# Substitutions in a nanobody directed at a DUF1330 domain-containing protein

The target was a DUF1330 domain-containing protein from Micrococcaceae.

Target sequence: MSAYVVVALEVNEEEQFAEYVEKVADSFGLYSVDVLASSSELEMIEGVAPSERIVILRFESPERARSWYSSPEYQRALPLRHAAADTKFMVTVKGLALA

Starting nanobody (VHH), numbered sequentially along the chain: QVQLVESGGGLVQPGGSLRLSCVASGFTSGPSIRFSSGWFRQAPGKEREGLSRITLGGDGSTSYSDSVKGRFTISRDNAKNTVYLQMNSLKPEDTAVYYCARNIVDLRLIEIKQYWGQGTQVTVSS

All structures and binding outcomes were computed, and none was measured experimentally.

1. N103F + V105R, in CDR3 of the binder, was expected to lower affinity for the target sharply. In the starting design, Val105 rested on Ala25 of a target helix, and Asn103 grazed target Ala25 and Phe28. The variant could not be placed reliably, so crowding by the larger side chains was only a possible explanation. The starting design remained the current lead.

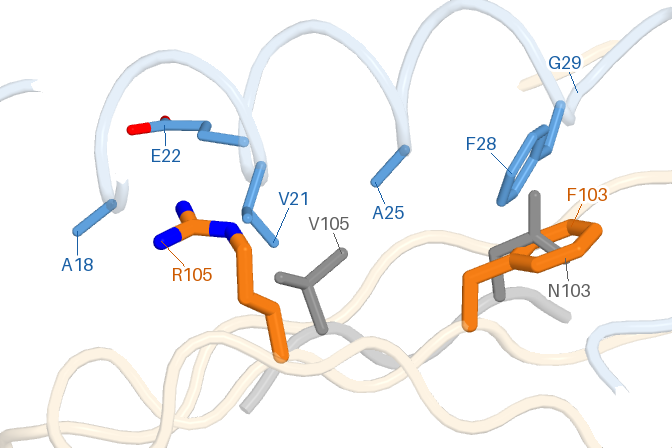
N103F + V105R beside target Val21, Glu22, Ala25 and Phe28, with old side chains in gray, new ones in orange and target residues in blue. Throughout, dashed lines are the polar contacts of just the one model drawn; some don't hold up in repeat predictions, and the text doesn't count them.

2. With L107G + I112T in CDR3, affinity was predicted to decrease, and the pair was dropped. Binder Leu107 had leaned on target Glu22, whereas glycine made no lasting contact. Binder Ile112 had covered a hydrophobic target patch of Val21, Val24, Ala25, Phe28 and Val35, of which threonine retained only Phe28. Lost nonpolar packing probably outweighed the contacts gained elsewhere.

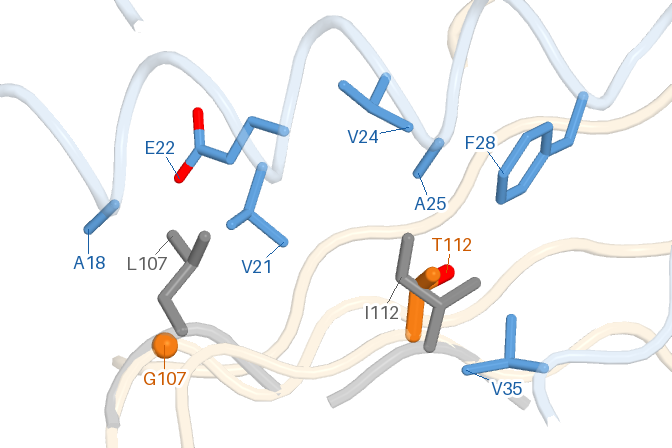
L107G + I112T near target Val21, Glu22, Val24, Ala25, Phe28 and Val35.

3. The model indicated that R34Y, in CDR1, left the interface about as strong as before. Tyrosine still lay against target Glu22 but could not form the arginine's salt bridge, while binder Ser63 and Gln114 gained hydrogen bonds to the target. The charge pair therefore appeared dispensable, and the current lead was unchanged.

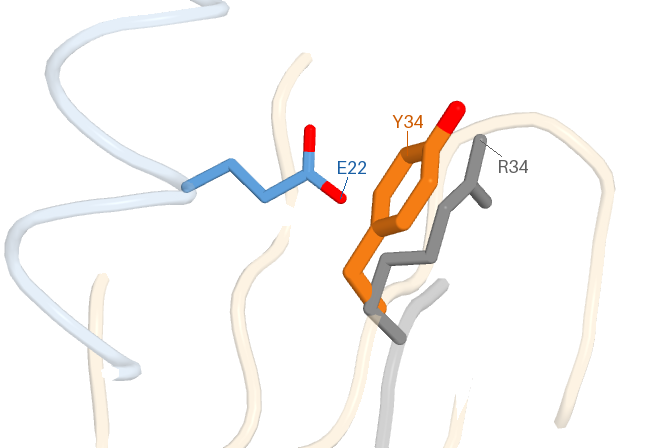
R34Y next to target Glu22.

4. Judged against the current lead, R53Y + I112S conferred diminished predicted binding and was not kept. Binder Arg53, in CDR2, had formed a salt bridge with target Asp26 and touched Gly29, while binder Ile112 had occupied the hydrophobic patch. A small, polar serine would plausibly suit that patch poorly, but the variant had no dependable binding geometry from which to assign the loss.

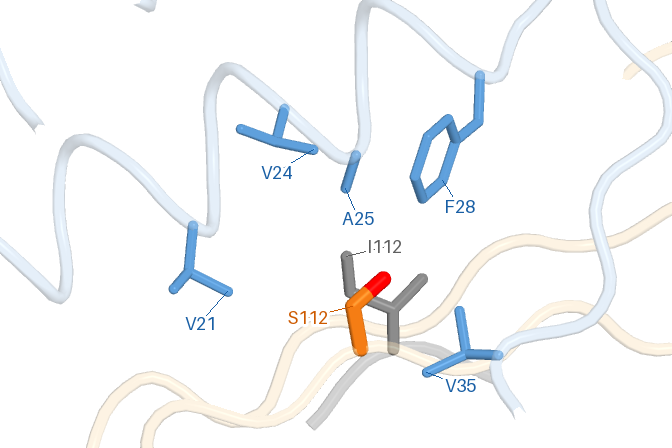
I112S facing target Val21, Val24, Ala25, Phe28 and Val35.

5. R34Y + I112L was expected to lower affinity, and the current lead stood. Binder Tyr34 met target Glu22 and Ala25 without a salt bridge. Leu112 kept target Ala25, Phe28 and Val35 but lost Val21 and Val24. Because R34Y alone had been neutral in step 3, leucine was the likelier cause, suggesting that the patch was sensitive to side-chain branching as well as hydrophobicity.

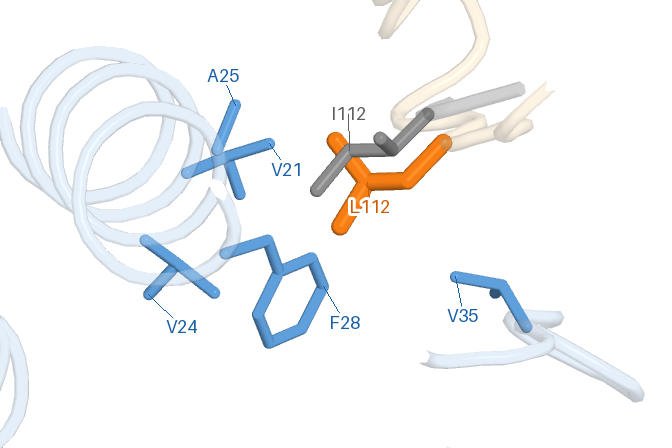
I112L with target Val21, Val24, Ala25, Phe28 and Val35.

6. With R53L in the binder, predicted affinity stayed about level, and the substitution was not adopted. Leucine preserved the contact with target Gly29 and gave up the salt bridge to Asp26. That bridge seemed to add little, as often happens when surface charges are already well solvated by water.

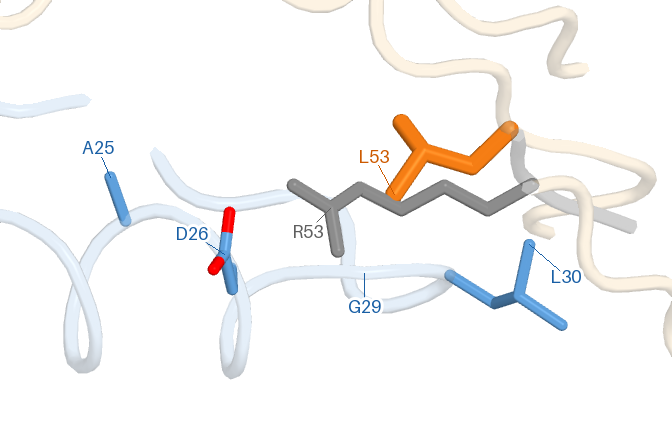
Binder R53L near target Ala25, Asp26, Gly29 and Leu30.

7. According to the model, R34K + I110V left the strength of the interface intact. Binder Lys34 only brushed target Glu22 and made no salt bridge despite its charge. In CDR3, Val110 reached target Phe17 and Val21 just as isoleucine had, which may explain why the shorter side chain was tolerated. Neither substitution was carried forward.

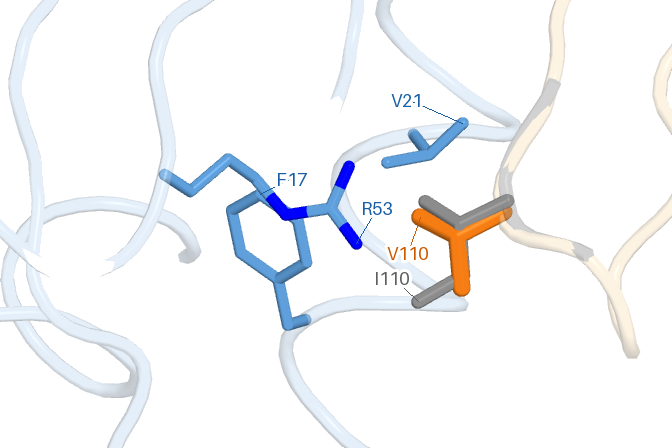
I110V beside target Phe17, Val21 and Arg53.

8. Relative to the current lead, V105S conferred no appreciable change in predicted binding and was set aside. The valine's packing against target Ala25 gave way to glancing contacts with Val21, Glu22 and Ala25, and hydrogen bonds shifted elsewhere. A hydrophobic side chain thus appeared unnecessary at binder position 105.

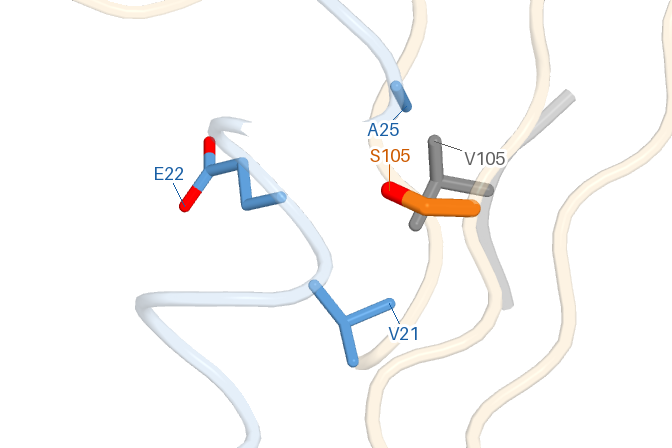
V105S over target Val21, Glu22 and Ala25.

9. S36F, in CDR1, was expected to raise affinity, and this variant became the current lead. Serine had made no persistent contact, whereas the phenyl ring lay across Glu22, Ala25 and Asp26 on the target helix. It probably filled unused space, since even acidic residues offer methylene groups for packing. Binder framework residues Phe40, Glu47 and Ser63 also gained contacts.

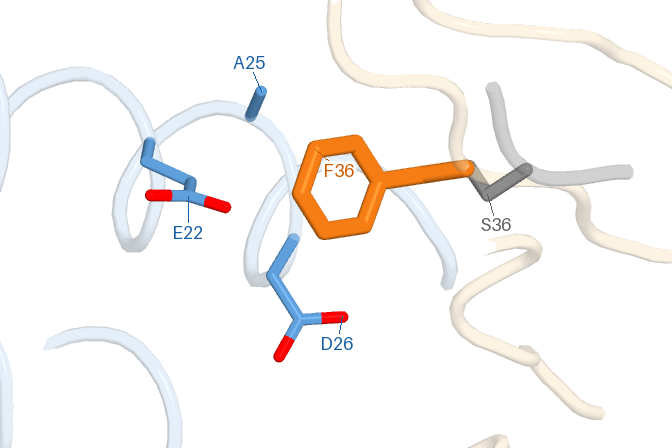
S36F alongside target Glu22, Ala25 and Asp26.

10. With N103L + I104T added in CDR3, affinity was predicted to increase, and both substitutions were retained. In the current lead, Asn103 had hydrogen-bonded to the backbone of target Ala25; leucine instead made nonpolar contact with Ala25 and Phe28. Position 104 had no stable target contact before or after. Binder Gly50 and Trp116 gained hydrogen bonds to target Leu30 and Asp34, respectively, while some other contacts lapsed. Neither substitution could be credited separately.

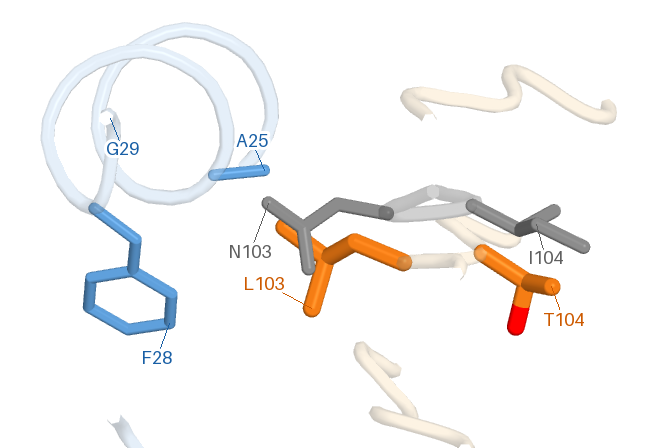
N103L + I104T near target Ala25, Phe28 and Gly29.

11. The model indicated that I110F strengthened the interface, and it joined the current lead. Isoleucine had touched target Phe17 and Val21. Phenylalanine kept these and extended to target Glu14, Ala18 and Arg53, while the backbone hydrogen bond moved from target Arg53 to Ser38. The ring's broader coverage probably accounted for the gain, which came despite the loss of the hydrogen bonds acquired in step 10.

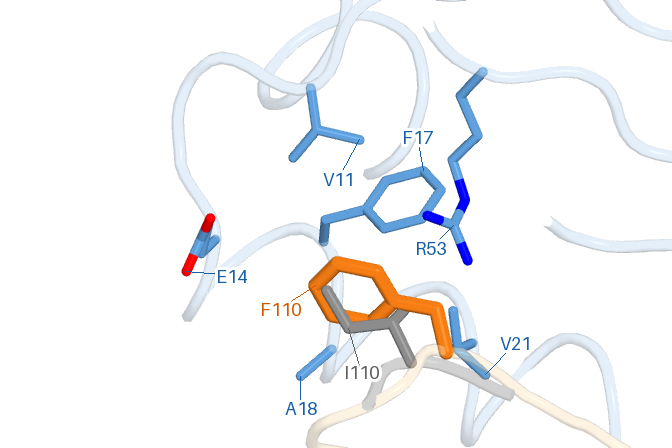
I110F among target Glu14, Phe17, Ala18, Val21 and Arg53.

12. Compared with the current lead, F110Y conferred essentially the same predicted binding, so phenylalanine stayed. Tyrosine covered much the same surface, reached target Val11, and exchanged packing on Glu14 for a hydrogen bond to its backbone. The aromatic ring seemed to be the useful feature, with the added polar bonding perhaps only repaying the cost of desolvation.

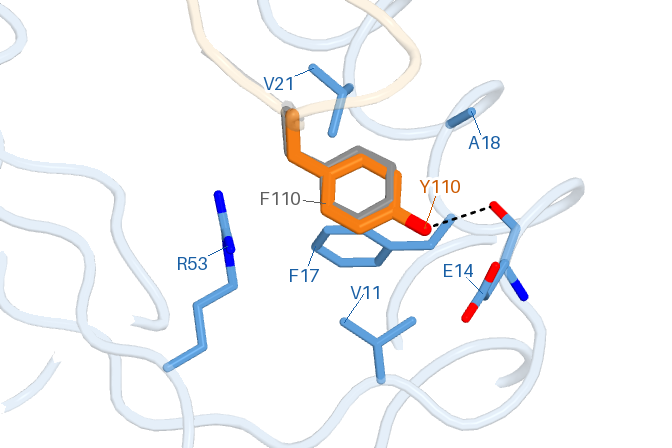
F110Y among target Val11, Glu14, Phe17, Ala18, Val21 and Arg53.

13. R34K + L107I was expected to lower affinity and was discarded. Binder Lys34 touched target Glu22 without the salt bridge, and Ile107 kept target Ala18 but lost the leucine's contact with Glu22. The tolerance of R34K in step 7 pointed toward L107I, although loosening the hold on Glu22 from both positions at once might also have mattered.

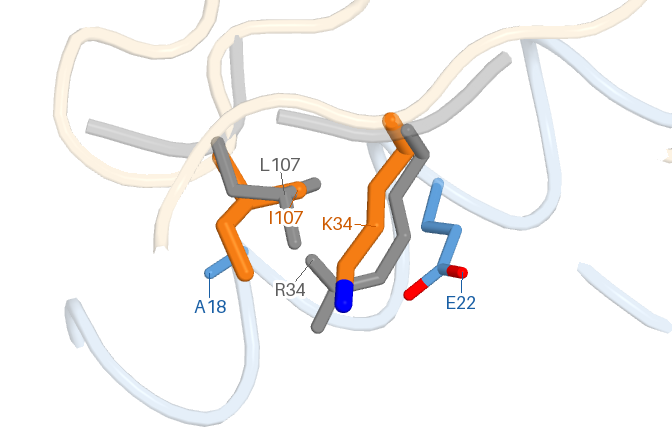
R34K + L107I beside target Ala18 and Glu22.

14. With F36R, affinity was predicted to hold steady, and Phe36 was kept. The ring had rested on target Ala25 and Asp26 in the current lead; arginine instead lay along Glu22 and formed salt bridges with Glu22 and Asp26. Together with step 9, this suggested that position 36 needed to reach the helix, through either aromatic packing or complementary charge.

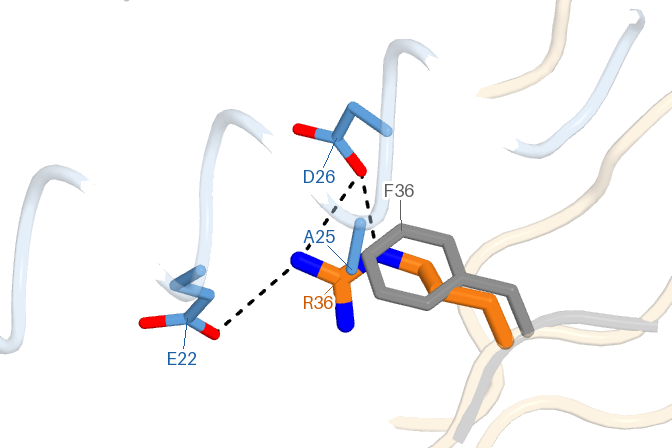
F36R facing target Glu22, Ala25 and Asp26.

15. In the model, L109P + I112F in CDR3 weakened the interface greatly, and the pair was rejected. Proline lost the backbone hydrogen bond between binder Leu109 and target Arg53; it lacks an amide hydrogen and restricts loop geometry. Phe112 stayed on the hydrophobic patch but lost target Val24. Binder Leu107 and Phe110 also parted from target Ala18 and Glu14, respectively, consistent with a loop distortion that either substitution could have caused.

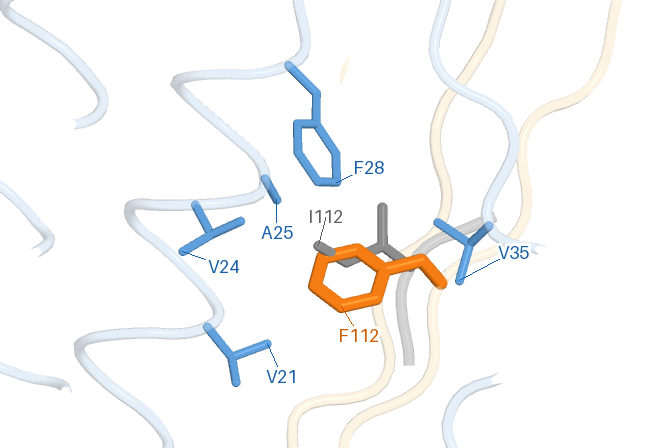
I112F against target Val21, Val24, Ala25, Phe28 and Val35.

16. Judged against the current lead, L103N + T104V conferred improved predicted binding and was adopted. Where leucine had packed against target Ala25, the restored asparagine hydrogen-bonded to its backbone and touched Phe28. Binder Val105 regained target Ala25, and Gln114 bonded to the target backbone at Phe28 and Tyr31, although Ile112 lost target Val35. Val104, like threonine, made no lasting contact, so any contribution was presumably indirect. Since opposite exchanges at position 103 accompanied gains here and in step 10, no preference there was established.

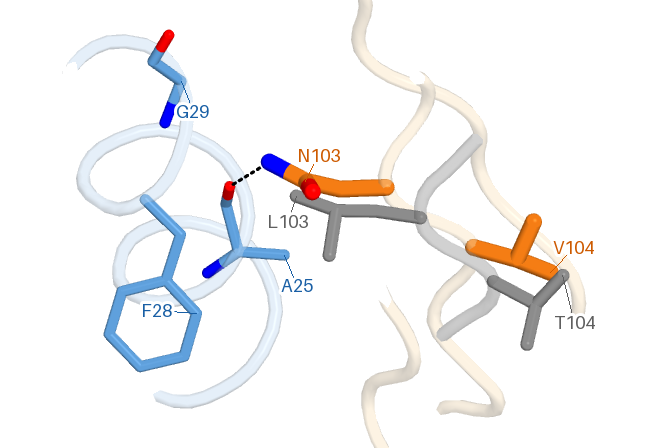
L103N + T104V near target Ala25, Phe28 and Gly29.

The best design overall came from step 16 and differed from the start by S36F + I104V + I110F. It was predicted to bind far better than the starting nanobody, and its interface was modelled with confidence.

Final sequence: QVQLVESGGGLVQPGGSLRLSCVASGFTSGPSIRFFSGWFRQAPGKEREGLSRITLGGDGSTSYSDSVKGRFTISRDNAKNTVYLQMNSLKPEDTAVYYCARNVVDLRLFEIKQYWGQGTQVTVSS

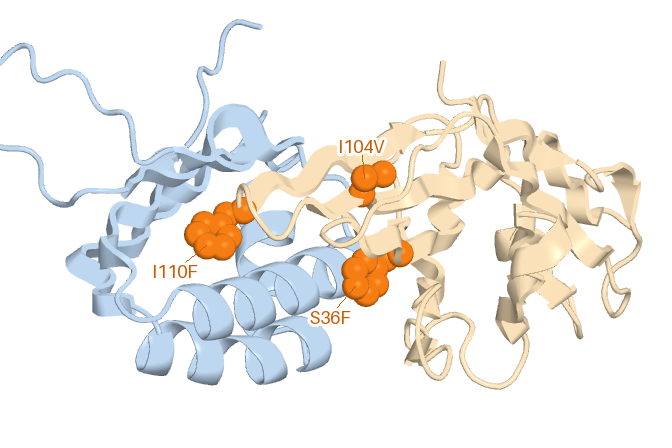
The final complex, with the target in pale blue, the binder in pale orange and side chains that differ from the start as orange spheres.

Overall, the predictions favored a binder that covered the target's helical surface from Glu14 to Phe28. On the binder, this meant an aromatic residue at 110 against target Phe17, Ala18 and Val21, isoleucine at 112 on the hydrophobic patch, and phenylalanine or arginine at 36 to reach target Glu22 and Asp26. Binder Leu107 and framework Phe40 added packing, while Asn103 and Gln114 bonded to the target backbone. The salt bridges of binder Arg34 and Arg53 were individually dispensable, and position 105 accepted serine. The predictions disfavored every variant that replaced Ile112 or Leu107, and most strongly those combining Pro109 with Phe112 or placing bulky residues at both 103 and 105, although each of these cautions rested on paired substitutions.